# Editing a nanobody against a Fusobacterium DNA methylase domain protein

The target is the DNA methylase adenine-specific domain-containing protein from Fusobacterium.

Target sequence: MDINKQIDQLIGVTESYKAPEKLLEIVLDYHRLKKVTLEMLKAHNYKMDYDWFHEYFQSEHADRKNNKQDFTPNSIGNLLIRLNRKTEGIIYEPACGTGGIIIQNWNVAREQYGILHFNPNDRLYICEELTDRTIPFLLFNLALRGVNAIVVQCDALTRKAKTFYHVFNENNDFMEISEVSKIEPFHAKKVLGEFGLVYYLDEEKEGEKIE

Starting nanobody, numbered sequentially rather than by an antibody scheme: QVQLVESGGGLVQAGGSLRLSCAVSGRISSRYRFGWFRQAPGKEREFVATISWSGSKTLYADSVKGRFTISRDTAKNMVFLQMNSLKIEDTALYYCAVLVVPVPLVWTYTEAMDYWGQGTQVTVSS

The two are predicted to dock like this:
Amino acid sequence: MDINKQIDQLIGVTESYKAPEKLLEIVLDYHRLKKVTLEMLKAHNYKMDYDWFHEYFQSEHADRKNNKQDFTPNSIGNLLIRLNRKTEGIIYEPACGTGGIIIQNWNVAREQYGILHFNPNDRLYICEELTDRTIPFLLFNLALRGVNAIVVQCDALTRKAKTFYHVFNENNDFMEISEVSKIEPFHAKKVLGEFGLVYYLDEEKEGEKIE
Amino acid sequence: QVQLVESGGGLVQAGGSLRLSCAVSGRISSRYRFGWFRQAPGKEREFVATISWSGSKTLYADSVKGRFTISRDTAKNMVFLQMNSLKIEDTALYYCAVLVVPVPLVWTYTEAMDYWGQGTQVTVSS
């Protein structure tokens, strides 16, 4: 069985182009997320050191966009991250894609500290990504690894944000799957502002119309 | 918007016990973290205890560890602080608070809290 077709079945779609919307529903429902995550882990031999969706996402776009995504949006950022050995603290990644660079960082930390000293609360990932197609896979990749993260669906140039997500490991347990939820822009911007990150919202404009 | 209303404060003799309650209303989410704080006259507000939404993770200030217990009733949206072996130094205005987006590595809990109650006075006499 083709692994990409198996991924479609586990997400519950007959057509791969429908997967992003369905996966978003799954990740925002903790009980469904846990079930699907266990099945996905089994399908990939419990290997967590790479992005399972890289080739899956690429097959949906049978063209050279994968080269552009890997190279153009964050080519300098990718090089700097691979040279940067920071595996604790605040880890900021604009243009995350489905999270390949985050997974590399996460796996280095996991190997460096070992299972007895690898604590989710030692890291906070801040991830920015633009598209509806990519965000659900990014969230899934983060949650299955039990991380703490804030994910902002935004245009990195204009800083216009559509949605803020919280990837949350309540118990500081690297073996738990993180809960994923949408967070209100006001509270998200307060947290992100502590790191000097600024975002603009269309909802603020609509709020003004209520008067 | 979240509203927090404390109750259960009062005058108590040193060595005694008191139970504070905090009623939580408004917008409620499973990611919230709750805490108790206190402020004595002329001093800065200080952290006392915090509890996760599920109740599974608690943290206490060293000055109250072993004497105070934070707990919650999820069904009733209540947070409690059981205070035993009270000392004169425990005299303060006690606040309930909530953190809406708990993230690691960021702040002291006092600076991070999003919503606060009005406080309930605890006075410990000798």

All structures and binding effects described here are computed predictions, not measurements.

## Pro102Val/Asp114Asn

Is binding tighter or looser after Pro102Val/Asp114Asn? Far looser, by prediction, so the starting design remains the parent, the design each candidate must beat. In its CDR3 loop, Pro102 rests against target His166 and Phe168, while Asp114 touches target His187 and forms a salt bridge with target Lys190.

The candidate has no reliable modelled placement. Losing the rigid proline ring or the negative charge could be responsible.

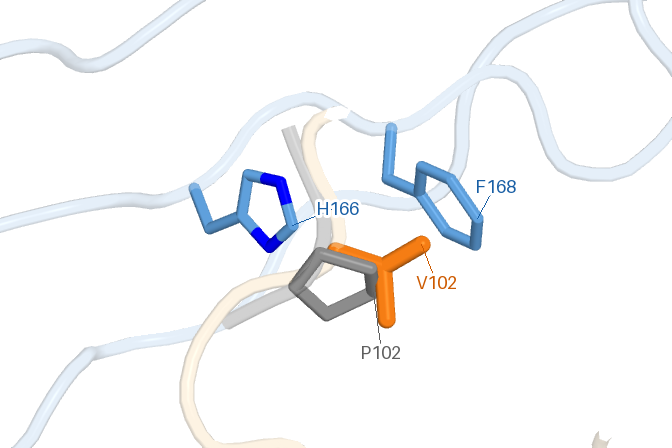
Pro102Val beside target His166 and Phe168, with the old side chain gray, the new one orange and target residues blue. Each close-up shows one of several predicted models, with close polar atoms joined by dashes; a bond that most other predictions lack is treated as absent in the text.

## Ser56Thr/Leu105His

If we swap in Ser56Thr/Leu105His, does the binder hold the target any differently? Yes, it is predicted to hold on better, and this candidate becomes the parent.

In CDR2, Thr56 only grazes target Asn171, to which serine made a hydrogen bond. In CDR3, His105 keeps leucine's contacts with target Gly89 and Ile90, and the backbone of binder Glu111 gains a hydrogen bond to target Lys190. A polar ring may suit position 105, though neither edit is tested alone.

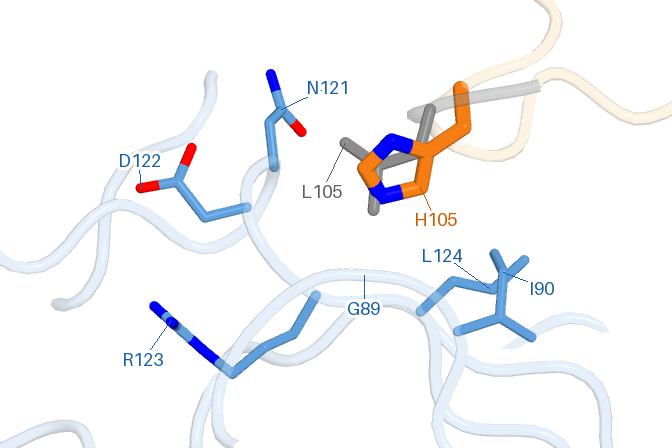
Leu105His near target Gly89, Ile90 and Asn121 through Leu124.

## Pro104Asn/Met113Tyr

If Pro104Asn/Met113Tyr were made, would binding suffer? Yes, predicted binding weakens, and the parent stays.

Binder Pro104 nestles among target Asn121, Leu124 and Asn148. Asparagine hydrogen-bonds to the Asn121 backbone but gives up the other contacts. Binder Tyr113 gains a backbone hydrogen bond to target Lys190 as binder Glu111 loses its own. The new polar contacts may not repay the loss of proline's snug fit.

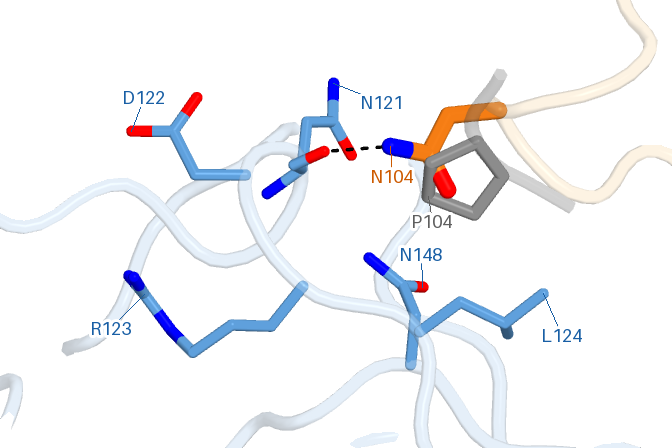
Pro104Asn among target Asn121, Leu124 and Asn148.

## Val101Pro/Val106Pro

Does Val101Pro/Val106Pro tighten or loosen binding? It loosens predicted binding greatly and is dropped.

In the parent's CDR3, Val101 lies against target His166, Ile183, His187 and Val191, and Val106 against target Val191 and Phe195. No dependable complex emerges for the candidate. Proline restricts the backbone and removes its amide hydrogen, so these edits may distort the loop that covers this largely nonpolar surface.

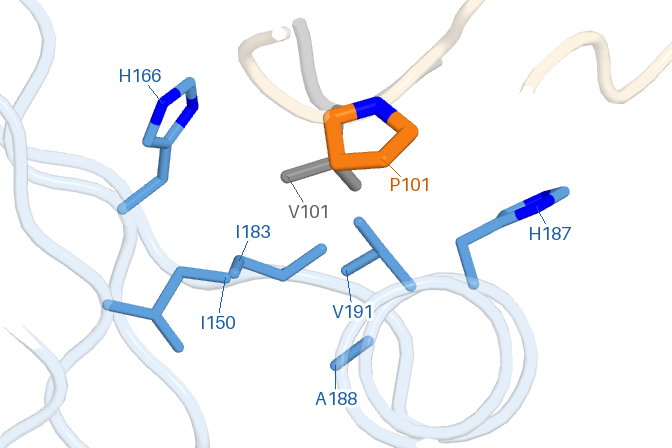
Val101Pro laid onto the parent's pose, near target His166, Ile183, His187 and Val191.

## Ser54Asn/Val103Tyr

With Ser54Asn/Val103Tyr swapped in, does the binder's hold change? Yes, the computed hold is much weaker, so the parent stands.

Binder Val103 contacts target Leu124, Ile150 and Phe195, whereas tyrosine trades Ile150 for Val191. Nearby, binder His105 leaves target Gly89 and Ile90, suggesting that the large ring displaces the loop. In CDR2, Asn54 still hydrogen-bonds to target Glu170, but the backbone bonds from binder positions 53 and 54 disappear.

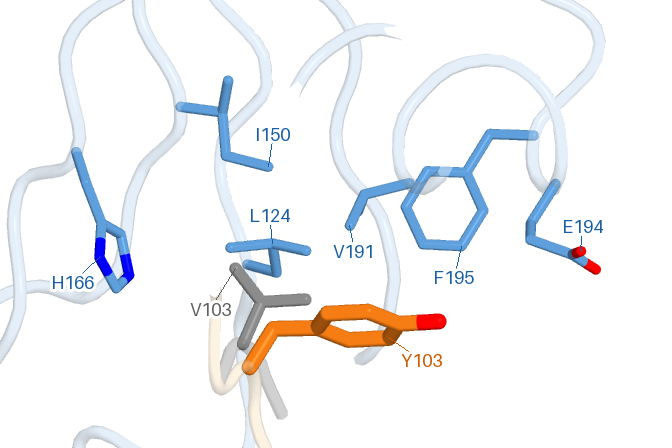
Val103Tyr among target Leu124, Ile150, Val191 and Phe195.

## Ser54Ala/Asp114Leu

Would binding suffer under Ser54Ala/Asp114Leu? Yes, severely in the prediction, and neither edit is kept.

The parent's Ser54 backbone bonds to target Glu170, and its Asp114 hydrogen-bonds to target His187. The candidate cannot be placed with confidence. Alanine could in principle keep a backbone bond, but leucine's side chain cannot replace aspartate's polar contact, making it the likelier culprit.

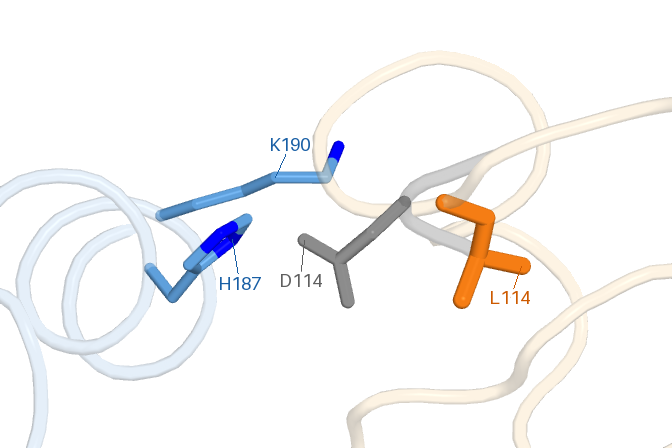
Asp114Leu laid onto the parent's pose, beside target His187 and Lys190.

## Arg31Glu/Ser52Tyr/Pro102Val/Asp114His

Tighter or looser after Arg31Glu/Ser52Tyr/Pro102Val/Asp114His? Much looser, as modelled, leaving the parent in place.

The parent's Arg31, in CDR1, touches target Phe168 and hydrogen-bonds to target Ser181, while its Ser52 meets target Glu170. The candidate reverses a charge near target Glu179, adds bulk at position 52 and again alters the CDR3 residues facing target His166 and His187. Without a trustworthy bound structure, these possible causes remain entangled.

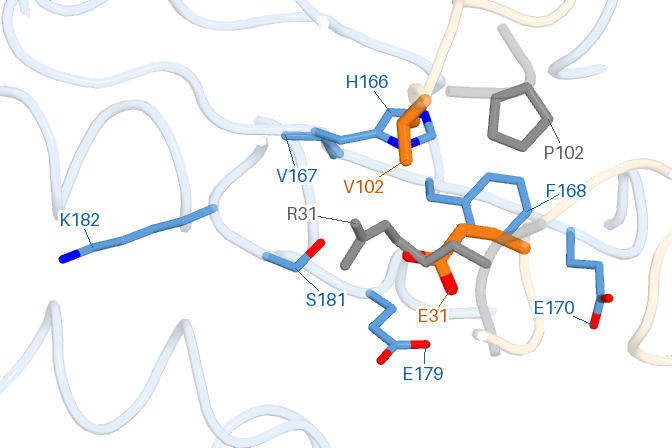
Pro102Val and Arg31Glu laid onto the parent's pose, near target His166, Phe168, Glu179 and Ser181.

## Arg31Lys/Glu111Gly

If we swap in Arg31Lys/Glu111Gly, is the grip any different? Yes, the predicted grip improves, and both edits pass into the new parent.

Binder Lys31 gives up arginine's contact with target Phe168 and hydrogen bond to target Ser181, but forms a salt bridge with target Glu179. Binder Gly111 keeps the backbone bond to target Lys190 while shedding a negative charge near target Glu194, and binder Pro102 gains a backbone bond to target His166. Better charge matching at either site could explain the gain.

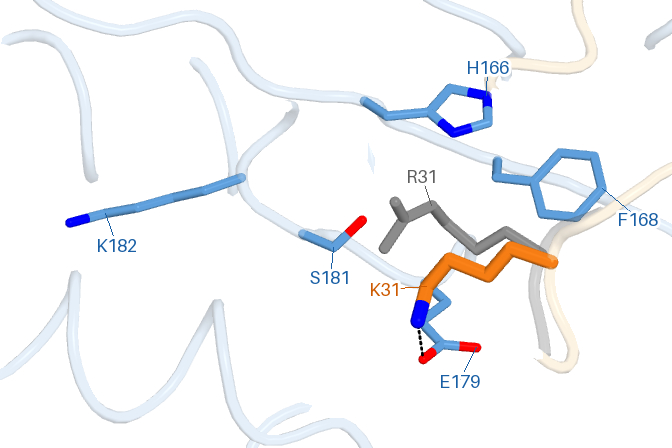
Arg31Lys near target Phe168, Glu179 and Ser181.

## Ser52Asn/Pro102Glu/Tyr109Asn/Asp114Thr

If Ser52Asn/Pro102Glu/Tyr109Asn/Asp114Thr were made, would binding suffer? Yes, it is expected to weaken, so the candidate is set aside.

Binder Glu102 keeps the backbone bond to target His166 but no longer rests against it, and binder Thr114 loses the hydrogen bond to target His187. Binder Asn52 scarcely reaches target Glu170. Binder Asn109 replaces tyrosine's packing against target Glu194 with a hydrogen bond, apparently too little compensation.

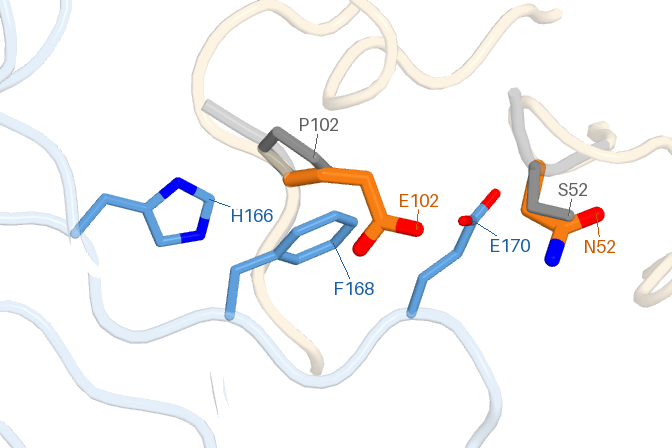
Pro102Glu and Ser52Asn beside target His166, Phe168 and Glu170.

## Gly111Asp/Asp114Glu

Is binding tighter or looser with Gly111Asp/Asp114Glu? Far looser in the prediction, and the parent is retained.

Binder Asp111 keeps the backbone bond to target Lys190 but brings a negative charge close to target Glu194. The longer Glu114 still hydrogen-bonds to target His187, yet binder Tyr115 loses contact with that histidine. Repulsion and a disturbed local fit are both plausible causes.

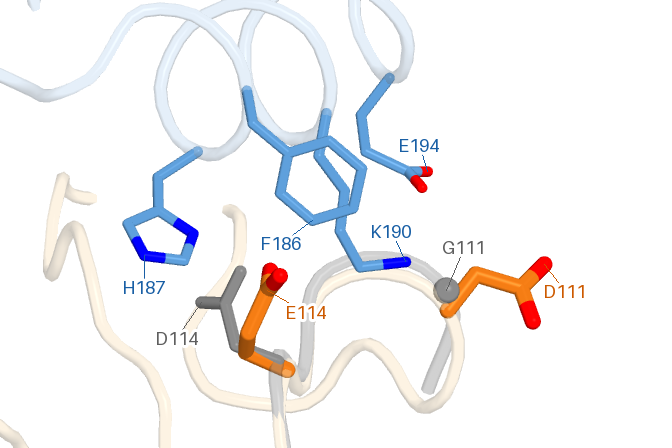
Asp114Glu and Gly111Asp near target Phe186, His187, Lys190 and Glu194.

## Trp53Arg/Val103Phe

Does swapping in Trp53Arg/Val103Phe alter the binder's hold? Yes, it loses much of its predicted hold, and the edits are discarded.

The parent's Trp53 bonds to target Glu170 through its backbone, and its Val103 sits against target Leu124 and Ile150. The candidate finds no convincing position. Together with the tyrosine result, this suggests that position 103 lacks room for an aromatic ring, although Arg53 may contribute.

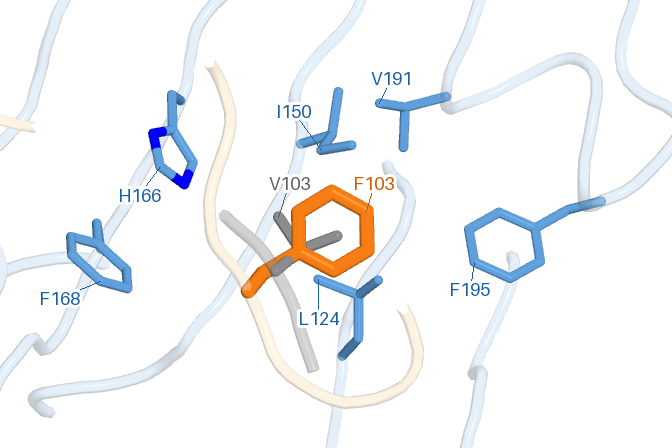
Val103Phe among target Leu124, Ile150, His166 and Phe195.

## Trp53Gly/Pro102Ala

Would binding suffer if Trp53Gly/Pro102Ala were made? No, it is predicted to hold about steady, and the parent carries on unchanged.

Binder Gly53 preserves the backbone bond to target Glu170, so the tryptophan side chain seems dispensable. Binder Ala102 only brushes target His166 and Phe168, but binder Lys31 now reaches Phe168 and binder Ser52 hydrogen-bonds to Glu170, perhaps offsetting the loss.

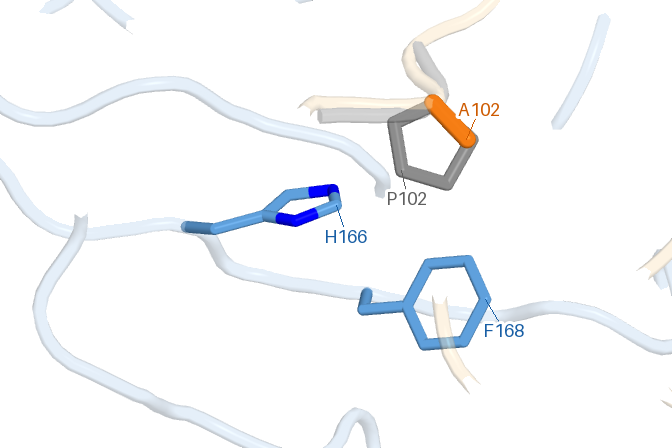
Pro102Ala beside target His166 and Phe168.

## Pro104Leu/His105Phe/Gly111Phe/Tyr115Arg

Tighter or looser following Pro104Leu/His105Phe/Gly111Phe/Tyr115Arg? Computed binding is far looser, so nothing carries forward.

In the parent, Pro104 fits against target Asn121, Leu124 and Asn148, and His105 against target Gly89 and Ile90. Its Gly111 bonds to target Lys190, and its Tyr115 leans on target His187. Added bulk, or a positive charge near Lys190, could disrupt CDR3, but there is no reliable complex to show how.

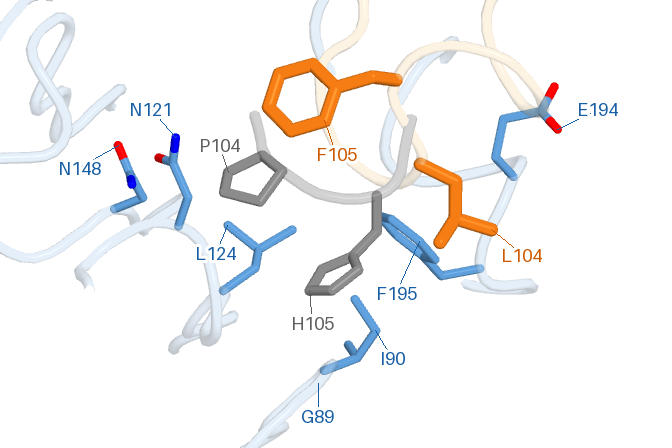
His105Phe and Pro104Leu laid onto the parent's pose, near target Gly89, Ile90, Asn121 and Leu124.

## Pro102Thr/Tyr115Phe

If we swap in Pro102Thr/Tyr115Phe, does the binder hold on differently? Yes, far more weakly by prediction, and the parent stays.

Binder Phe115 keeps tyrosine's contact with target His187. Binder Thr102, however, loses the backbone bond to target His166 and most contact with it and Phe168, while binder Ser52 and Trp53 lose contacts with target Glu170. Since alanine is tolerated, branching next to the backbone, shared by threonine and valine, may be especially awkward at position 102.

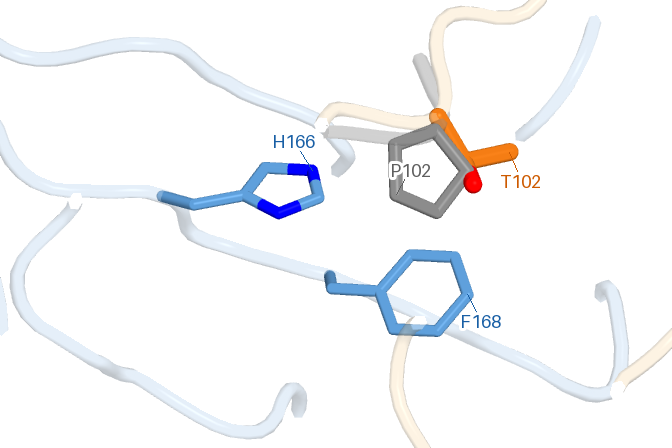
Pro102Thr beside target His166 and Phe168.

## Lys31Ser/Val100Leu/Val101Ile/Asp114Asn

Would Lys31Ser/Val100Leu/Val101Ile/Asp114Asn make binding suffer? Yes, modelled binding falls sharply, and the candidate is dropped.

Binder Ser31 touches target Phe168 but cannot keep the salt bridge to target Glu179. Binder Leu100 still meets target His187, and Asn114 still hydrogen-bonds to it, though without a charge. Binder Ile101 adds contacts with target Ala188 and Val191. The lost charges may outweigh this broader packing.

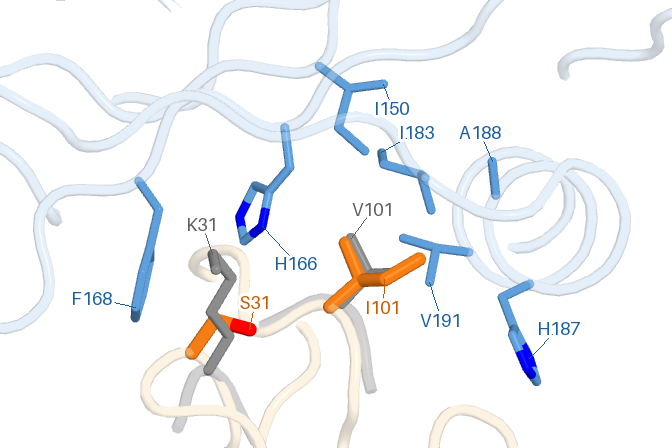
Val101Ile and Lys31Ser near target Phe168, Ile183, His187, Ala188 and Val191.

## Tyr32Asn/Ser52Asn/Lys57Thr/Met113Trp

Is binding tighter or looser after Tyr32Asn/Ser52Asn/Lys57Thr/Met113Trp? Tighter, by prediction, and this candidate becomes the parent.

Where serine merely touched target Glu170, binder Asn52 hydrogen-bonds to its backbone and side chain. Binder Thr57 loses lysine's bond to the backbone of target Asn171, but binder Ser54 and Thr56 now bond to that residue. Binder Trp113 takes over from Gly111 in bonding to target Lys190 through the backbone, and position 32 makes no lasting contact before or after.

The richer CDR2 network may explain the gain. Ser52Asn makes no such bonds in its earlier candidate, so its effect appears to depend on context.

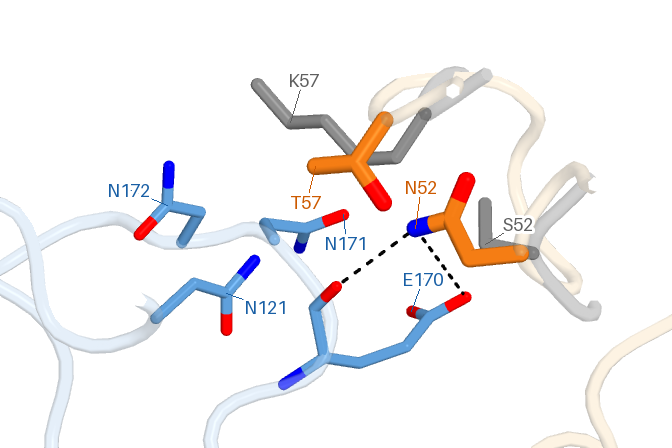
Lys57Thr and Ser52Asn near target Asn121, Glu170, Asn171 and Asn172.

## Ser30Asn/Val106Glu

With Ser30Asn/Val106Glu swapped in, is the hold any different? Yes, the predicted hold weakens, so the parent remains.

Binder position 30 only skims the target with either residue. Binder Val106 lies against target Val191, Glu194 and Phe195, whereas glutamate keeps only the Phe195 packing and puts its charge near Glu194. Repulsion and lost nonpolar contact are the likely costs.

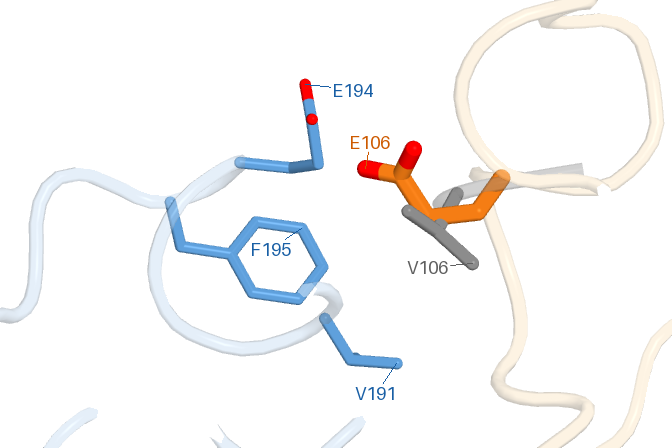
Val106Glu beside target Val191, Glu194 and Phe195.

## What the predictions favor

The best design combines Ser56Thr/Leu105His, Arg31Lys/Glu111Gly and Tyr32Asn/Ser52Asn/Lys57Thr/Met113Trp, and is predicted to bind far better than the start.

Its sequence: QVQLVESGGGLVQAGGSLRLSCAVSGRISSKNRFGWFRQAPGKEREFVATINWSGTTTLYADSVKGRFTISRDTAKNMVFLQMNSLKIEDTALYYCAVLVVPVPHVWTYTGAWDYWGQGTQVTVSS

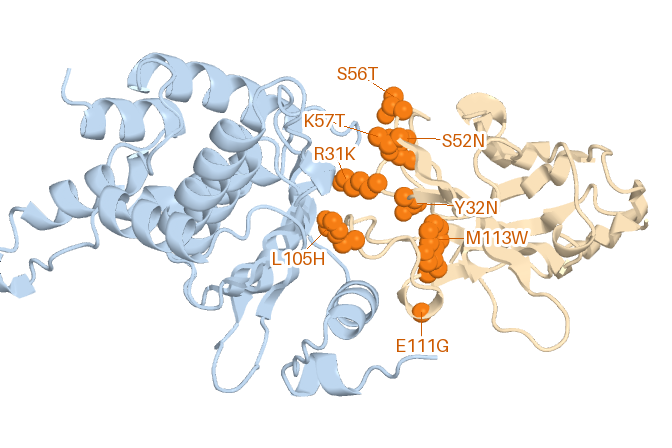
The whole final complex, with the target pale blue, the binder pale orange and side chains that differ from the start as orange spheres.

Because edits always come in groups, preferences at single positions are inferences. The predictions favor a compact, nonpolar CDR3 core, with valines at 100, 101, 103 and 106 and prolines at 102 and 104, covering target Leu124, Ile150, His166, Phe168 and the helix face from His187 to Phe195.

Around that core, they favor polar binder residues: Lys31 pairing with target Glu179, Asp114 meeting target His187 and Lys190, His105 bonding to the target backbone at Asn121 and Asp122, and small hydrogen-bonding side chains at 52, 54 and 56 facing target Glu170 and Asn171. Binder positions 53 and 113 bond through their backbones.

The predictions argue against aromatic rings at binder position 103, valine or threonine at 102, prolines at 101 and 106 together, replacing Asp114, losing the positive charge at 31, and placing acids at 106 or 111, beside target Glu194.